Researcher: The target is a putative thioredoxin from Halieaceae: MSFKRHWLALLLLLLGFSVQAESVKEGQLAPALNLPLLGARADESMSLEALRGKVVYLDFWASWCGPCRLSFPQLEALRQELGPRGFEVLAVNVDEFEDDALAFLDAIPVTYPVVRDADADSPARYGILGMPTGLLLDREGVVKRVHQGYRRSDGEKLRKEIVQLLESTE

The starting binder is a nanobody, numbered sequentially along its chain: EVQLVESGGGLVQPGGSLTLSCAASGFDFSIFYMAWYRQAPGKKRELVAGILDSGRARYMDSVKGRFTISRDNAKNSVYLQMNSLRAEDTAVYYCAAIRRPRVFRRYWGQGTLVTVSS

Modelled complex:
């Protein structure tokens, strides 16, 4: 009477059980992102789509992230140096309390855009496992490098990678 | 499997009290930052209160002095004592568990409805 439907239901259960979110990998188009600016300009938003044509370092960070204190001054310096050539940083904040993120920026000011993910939903869509994590995107929004963590020496390596991407499409 | 199960929601009159509970399983509760969020109809989800693994609590201004967050690591539970309830506190309340800094993880419960109405 219903043996054939039992097999179909069993197959659907098995398929549904194996679905998992995966990390964004090199060579993939970065998932879409459109978030309000952090702080007083929160009525404005920034998207990855608006940054097409630029080489982008997409930085996931929080005020409670110790290595983020190392990365921010170096990213600001890179943005100041390489911005005229088409480089940009987009920093995505995931703090529970916005005031903690604002206090971090008061102590370590930057000029690149910082957006706020108040629910911290975007890390899962990008498969972010820890903080900081940065994704280096080419001008078409394709992920070329994934940087997990940040050490003081990483700025030199990152600079070379950015320049290579800027020159390959100039 | 990670689970966060909220309970204790219901209908209450203005000025009344409720205690929300969140029972956690499937992870090491003692090292997670725990929080309560709420979502009123037609609004974005917002933070209400958070509590560190150490037990240090922090509140949004809208609830400070009326709500108390606490945790019991032996029972893998976090609580929200809500006093002096107002109509504006009507929302679905969500428990959240956050692991940081080196291994970031965020988990959500399914929510419990609190209605404050005459």
């Amino acid at each position: 009477m219903s043996f054939k439907r039992h097999w179909l239901a069993l197959l659907l259960l098995l398929l549904g059980f194996s679905v998992q979110a995966e990390s964004v990998k090199e060579g993939q188009l970065a998932p879409a992102l459109n978030l309000p600016l952090l702080g007083a300009r929160a009525d404005e938003s920034m998207s990855l789509e608006a940054l097409r044509g630029k080489v982008v370092y997409l930085d996931f960070w929080a005020s409670w992230c110790g290595p983020c204190r190392l990365s921010f001054p170096q990213l600001e310096a890179l943005r100041q140096e390489l911005g005229p050539r088409g480089f940009e940083v987009l920093a995505v904040n995931v703090d529970e309390f916005e005031d903690d993120a604002l206090a971090f920026l008061d102590a370590i000011p930057v000029t690149y855009p910082v957006v706020r993910d108040a629910d911290a939903d975007s890390p899962a869509r990008y498969g972010i496992l820890g903080m900081p994590t940065g994704l280096l995107l080419d001008r078409e929004g394709v992920v070329k490098r994934v940087h997990q963590g940040y050490r003081r020496s990483d700025g030199e390596k990152l600079r070379k990678e950015i320049v290579q991407l800027l020159e390959s499409t100039e | 499997e990670v689970q966060l199960v909220e309970s204790g929601g219901g209908l209450v009159q203005p000025g009344g009290s409720l205690t929300l509970s969140c029972a956690a399983s499937g992870f090491d509760f003692s090292i997670f930052y725990m929080a309560w969020y709420r979502q009123a109809p037609g609004k974005k989800r917002e933070l209400v209160a958070g509590i560190l693994d150490s037990g240090r609590a922090r509140y949004m201004d809208s609830v400070k002095g009326r709500f108390t967050i606490s945790r019991d690591n032996a029972k893998n539970s976090v609580y929200l004592q809500m006093n002096s309830l107002r109509a504006e506190d009507t929302a679905v309340y969500y428990c959240a568990a956050i692991r940081r800094p080196r291994v970031f993880r965020r988990y959500w419960g399914q929510g419990t409805l609190v209605t404050v109405s005459s």

How does it sit?

Modeller: Every structure and outcome here is a computed view of the interface, with no laboratory measurement behind it. The nanobody lies mostly against target loops. In its CDR3, F104 nestles among target W64, V94, A120, P123 and M131 and makes a backbone hydrogen bond with L129. Binder R100 and P101 rest on target W64. Binder R100 and R106 form salt bridges with target E96, and R106 also hydrogen-bonds to the backbone of target D119.

Outside CDR3, binder Y33 and L47 touch target E96, while binder L47, R58 and M60 gather around target F97. Salt bridges join binder R58 to target D100 and binder R45 to target D119.

Researcher: With that design as the incumbent, what does F104I do?

Modeller: It is predicted to weaken binding. The phenyl ring sits against the largely nonpolar patch around target W64, P123 and M131, and with isoleucine no reliable pose emerges. A smaller, branched side chain probably covers that patch less well.

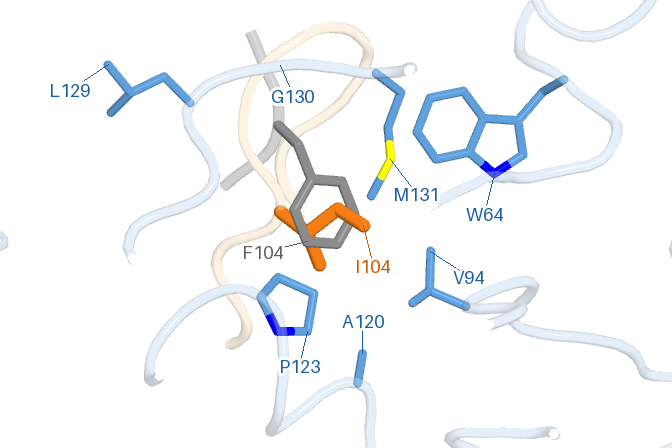
F104I is shown near target W64, P123 and M131, with the old side chain gray, the new one orange and target residues blue. The close-ups each come from a single predicted structure, whose polar contacts are dashed; only those that persist from model to model count as bonds in the text.

Researcher: What about G50A+R58E in CDR2?

Modeller: Computed binding goes down sharply, and the binder cannot be placed with confidence. G50 only grazes target F97, whereas R58 lies against it and pairs with target D100. Glutamate could repel that aspartate, though the effects of the two edits cannot be separated.

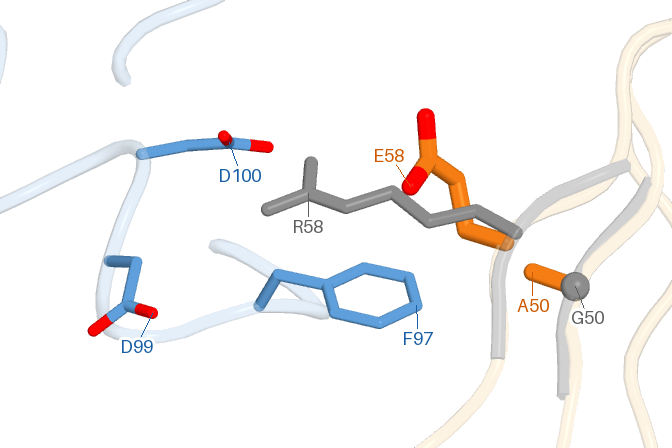
G50A+R58E is laid onto the earlier pose beside target F97, D99 and D100.

Researcher: And R58Y alone?

Modeller: That variant is predicted to bind far more weakly, with no dependable pose. Tyrosine could in principle stack on target F97, but it cannot replace the salt bridge to D100, which suggests that the positive charge matters.

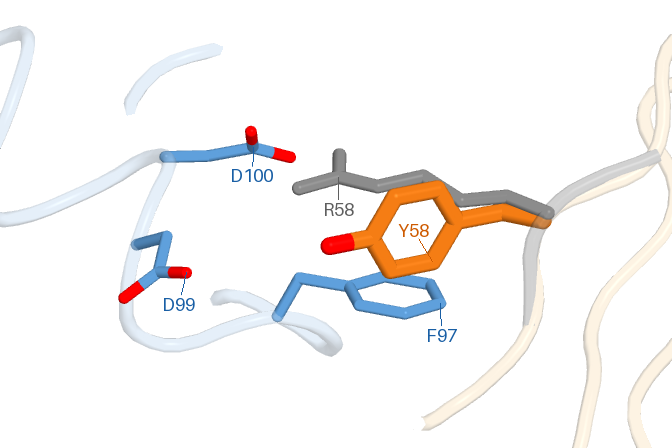
R58Y is overlaid on the earlier pose near target F97, D99 and D100.

Researcher: How does Y33K+Y59V fare?

Modeller: Predicted affinity decreases greatly. In the incumbent, Y33 of CDR1 leans on target E96, and Y59 of CDR2 just brushes target F97. Lysine near a glutamate might seem attractive, but the variant has no trustworthy pose, and losing either ring could be responsible.

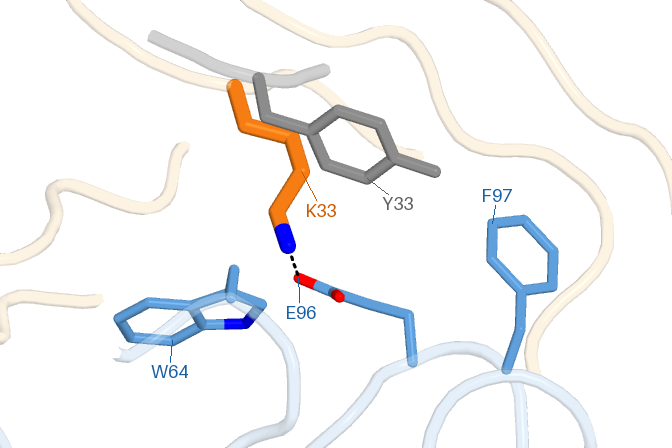
Y33K appears with target W64, E96 and F97.

Researcher: What happens with P101S in CDR3?

Modeller: It is predicted to bind much more tightly and becomes the incumbent. Proline rests on target W64, whereas serine only skims W64 and M131. Elsewhere, binder R106 gains contact with target A120. These contacts hardly explain so large a gain. Removing proline's backbone constraint may let the loop settle more comfortably.

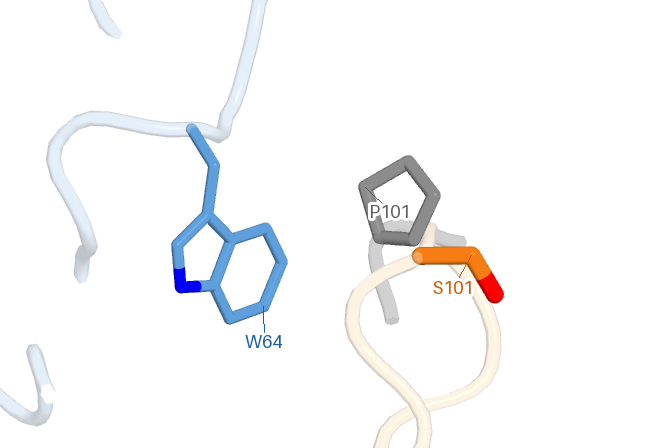
P101S is shown beside target W64.

Researcher: With S101 carried forward, what does F104V+R106N do?

Modeller: It is predicted to destabilize the complex severely, leaving the pose uncertain. Valine offers much less surface than F104 for the patch around target W64. Asparagine is neutral and may be too short to reach target D119 and A120 as R106 does. Either loss could contribute.

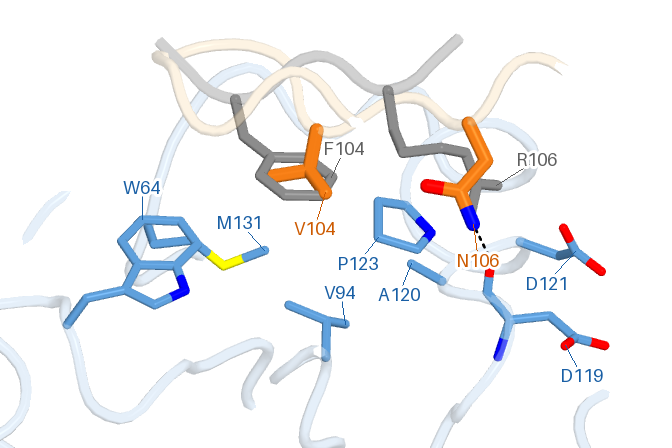
F104V+R106N is drawn with target residues including W64, D119, A120 and P123.

Researcher: And R58N+R106I?

Modeller: Computed binding drops steeply, with no convincing placement. The edits remove the arginine that pairs with target D100 and the one that bonds to the backbone of target D119. Giving up two positive charges probably suits this acidic surface poorly.

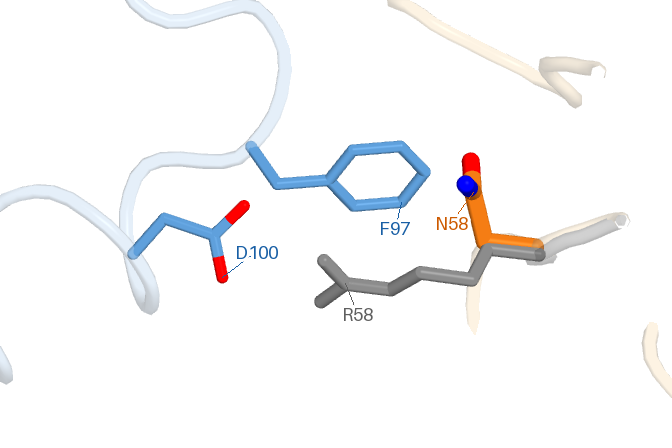
R58N is superimposed on the earlier pose next to target F97 and D100.

Researcher: What does R106L do by itself?

Modeller: It is predicted to weaken binding greatly, and the pose is unresolved. Leucine might still touch target A120, but its side chain has no charge and cannot donate a hydrogen bond to the D119 backbone. Nonpolar bulk alone seems insufficient here.

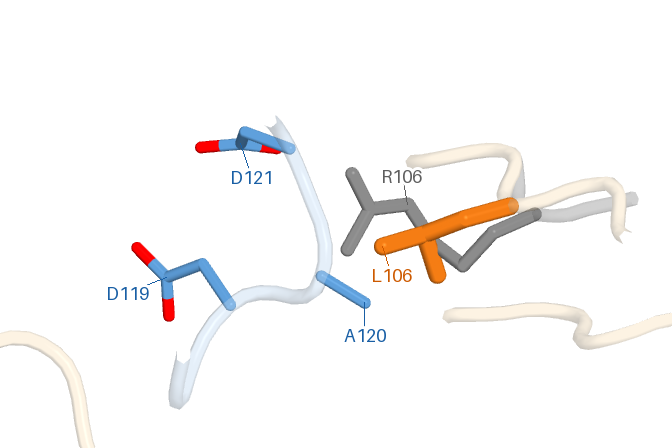
R106L is placed on the earlier pose with target D119, A120 and D121.

Researcher: How about R102S+R106Y?

Modeller: Predicted affinity falls a long way, again without a reliable pose. Binder R102 only grazes target L129, G130 and M131, so replacing the more engaged R106 is the likelier cause. Tyrosine can donate a hydrogen bond, but it lacks arginine's charge and flexibility.

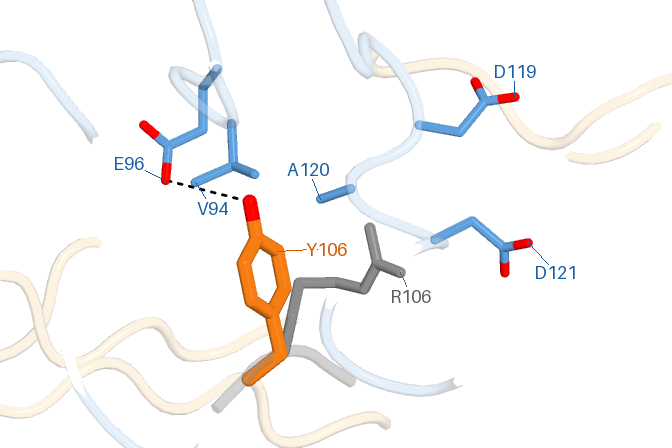
R106Y is shown among target V94, E96, D119, A120 and D121.

Researcher: What comes of R58W+V103I?

Modeller: The variant is predicted to bind much more weakly and cannot be positioned with confidence. V103 in CDR3 has only glancing contact with target L129 and G130. Tryptophan at binder position 58 offers a ring to target F97 but no charge for D100, echoing R58Y, although V103I may contribute.

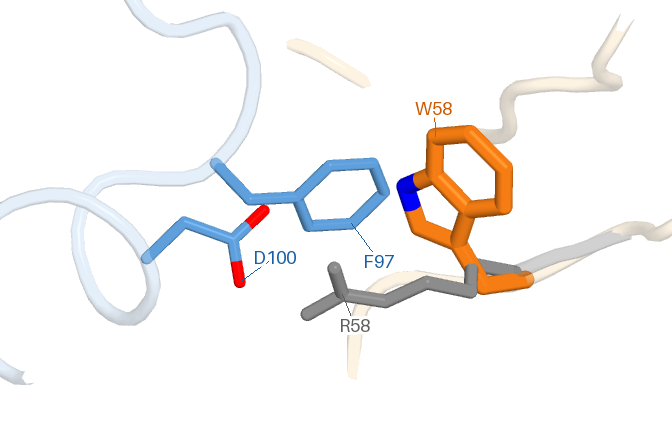
R58W is laid over the earlier pose beside target F97 and D100.

Researcher: And R102S+F104Y?

Modeller: Computed binding goes up, and both edits join S101 in the incumbent. S102 makes a backbone-to-backbone hydrogen bond with target M131, which arginine scarcely touches. Y104 keeps the contacts with target W64, P123 and M131 and the backbone bond to L129, while trading V94 for G130.

Binder R105 also gains a hydrogen bond to the target L129 backbone, although binder R106 and W108 lose their contacts with target D119. A closer fit along target L129 to M131 may explain the gain, but neither edit can take the credit alone.

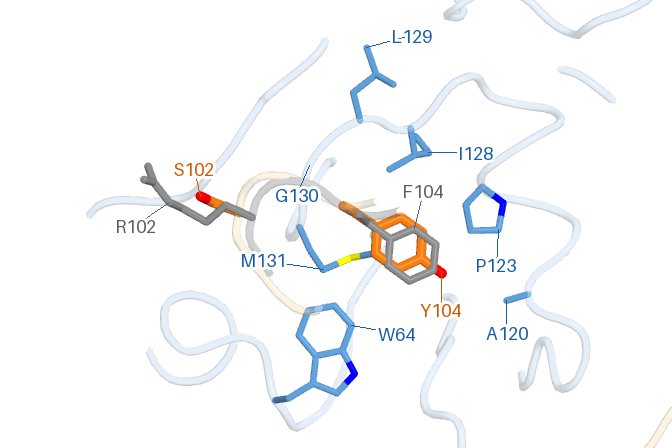
R102S+F104Y is drawn with target residues including W64, P123, L129, G130 and M131.

Researcher: From that incumbent, what does R100S+S101A do?

Modeller: It is predicted to destabilize the complex greatly. R100 lies on target W64 and pairs with E96, and S101 lightly touches the target, but neither replacement holds a steady contact. Binder R99 takes over at W64 and E96, while the hydrogen bonds from binder S102 and R105 disappear. The loop seems to rearrange at the expense of its fit along target L129 to M131.

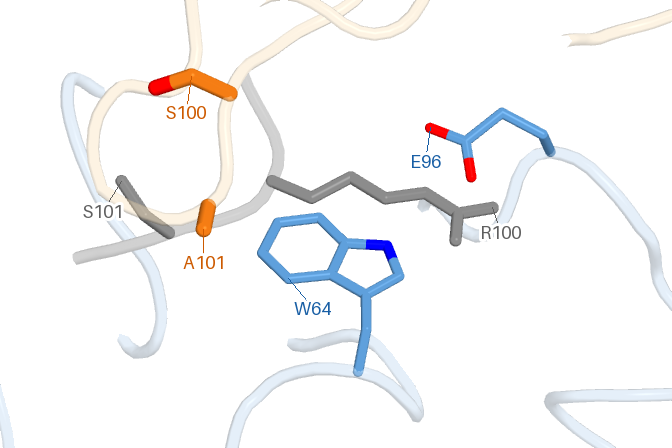
R100S+S101A appears beside target W64 and E96.

Researcher: What about Y33R+Y59R?

Modeller: Predicted affinity decreases. R33 barely reaches target E96, where tyrosine packs, and R59 loses the light touch on target F97. Binder I98, Y104 and R106 gain contacts, but S102 and R105 lose their hydrogen bonds to the target backbone. Extra positive charge apparently does not help merely by being near an acidic surface.

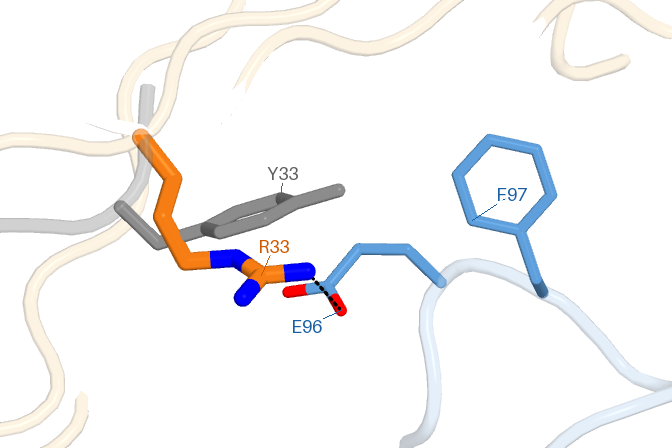
Y33R is shown with target E96 and F97.

Researcher: How does I98H+Y104L compare?

Modeller: Computed binding goes down markedly. H98 in CDR3 packs against target E96 and hydrogen-bonds to it, where isoleucine only brushes it. However, L104 retains only target P123 from the tyrosine's partners. The pose shifts: binder L52 and R56 move onto target F97, R56 replaces R58 as the partner of target D100, and binder L47 loses its packing. The new contacts apparently cannot offset those losses.

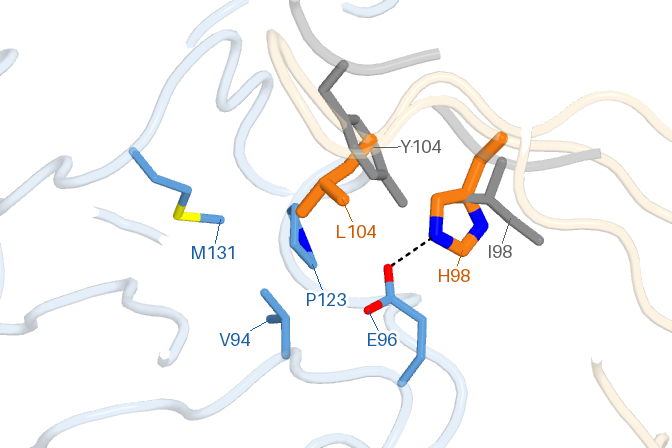
I98H+Y104L is shown near target V94, E96, P123 and M131, with the old binder laid onto the new pose.

Researcher: And R100K+S102A?

Modeller: Predicted affinity is essentially unchanged, so the incumbent stays. Lysine preserves both the packing on target W64 and the salt bridge with E96. Alanine keeps the bond to target M131, which runs through the backbone and needs no serine hydroxyl. Added contacts from binder R45 to target D119 and binder Y104 to target I128 bring no clear benefit.

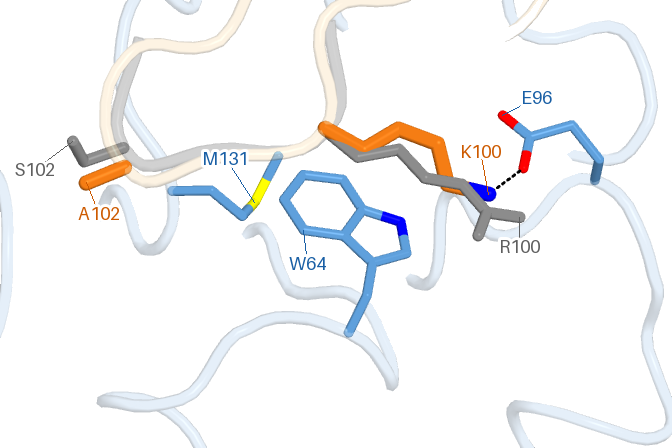
R100K+S102A is drawn beside target W64, E96 and M131.

Researcher: What does R58L+R106F give?

Modeller: It is predicted to bind far more weakly, with no credible pose. In this incumbent, R58 pairs with target D100, and R106 pairs with target E96 while touching A120. Nonpolar replacements can form neither salt bridge and may leave those acids without partners.

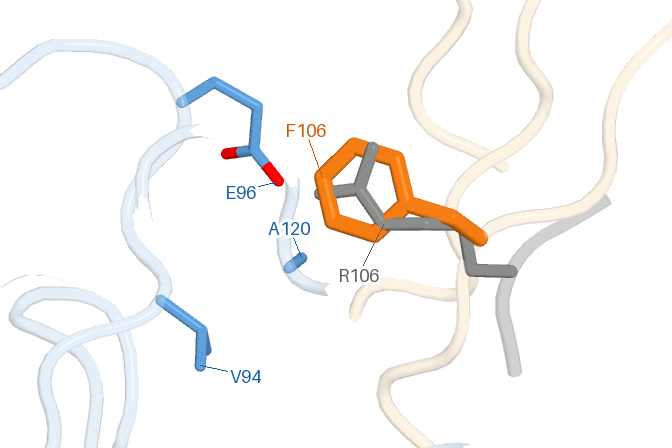
R106F is set onto the earlier pose near target V94, E96 and A120.

Researcher: What about Y104L on its own?

Modeller: Predicted affinity decreases sharply. Leucine holds on to target P123 but loses W64, G130, M131 and the backbone bond to L129. Binder M60, R105 and R106 lose contacts too, suggesting that the ring helps seat the wider interface. This edit is costly even without I98H.

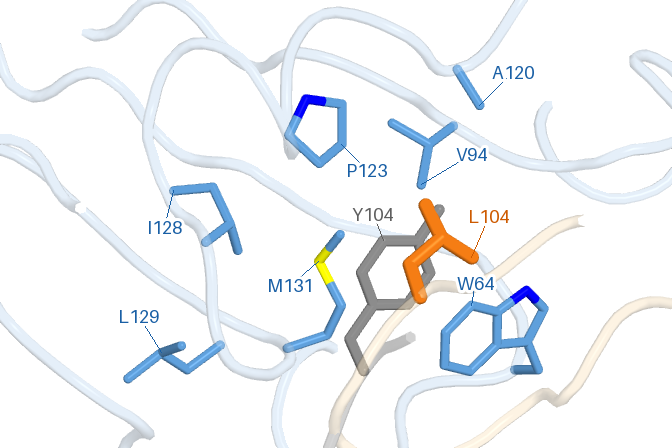
Y104L appears among target residues including W64, P123, L129 and M131.

Researcher: And Y33F+R106K?

Modeller: The pair is predicted to strengthen binding and is carried forward. F33 still rests on target E96, so that contact does not need the hydroxyl. K106 keeps target A120 and exchanges the E96 salt bridge for a hydrogen bond to the D119 backbone. Binder I98 now packs against target E96, and binder W108 against target D119. Keeping the ring and the charge in slightly smaller side chains may allow a closer fit, though the contribution of each edit is unknown.

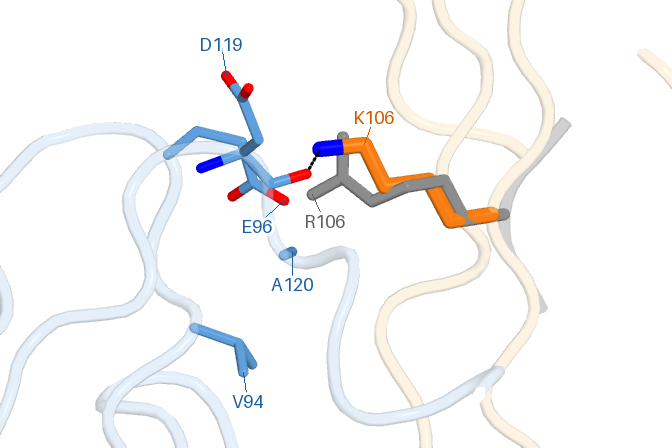
R106K is shown with target V94, E96, D119 and A120.

Researcher: Which design ranks highest overall?

Modeller: The one carrying Y33F+P101S+R102S+F104Y+R106K. It has a confidently modelled interface and is predicted to bind much more tightly than the start. Its sequence is: EVQLVESGGGLVQPGGSLTLSCAASGFDFSIFFMAWYRQAPGKKRELVAGILDSGRARYMDSVKGRFTISRDNAKNSVYLQMNSLRAEDTAVYYCAAIRRSSVYRKYWGQGTLVTVSS

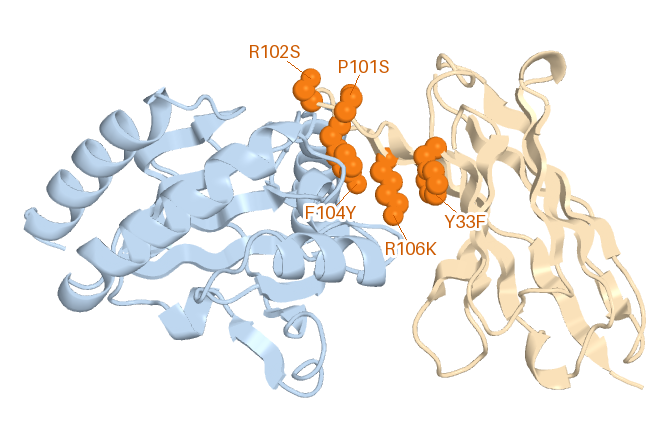
The whole final complex is shown with the target pale blue, the binder pale orange and the side chains that differ from the start as orange spheres.

Researcher: What does this target want from a binder?

Modeller: The predictions favor an aromatic ring at binder position 104, phenylalanine or tyrosine, against target W64, P123 and M131. They also favor long, positive side chains at particular sites: arginine at 58 for target F97 and D100, arginine or lysine at 100 for target W64 and E96, and lysine or arginine at 106 near target D119 and A120.

Serine is preferred to proline at binder position 101, and either serine or alanine at 102 allows backbone pairing with target M131. A ring at binder position 33 suits packing on target E96. Framework residues R45, L47, M60 and W108 support the interface, though no variant tests them.

The predictions argue against aliphatic replacements at 104, neutral or acidic residues at 58, uncharged residues at 106, and the paired edits that put a positive charge at 33 or remove it from 100.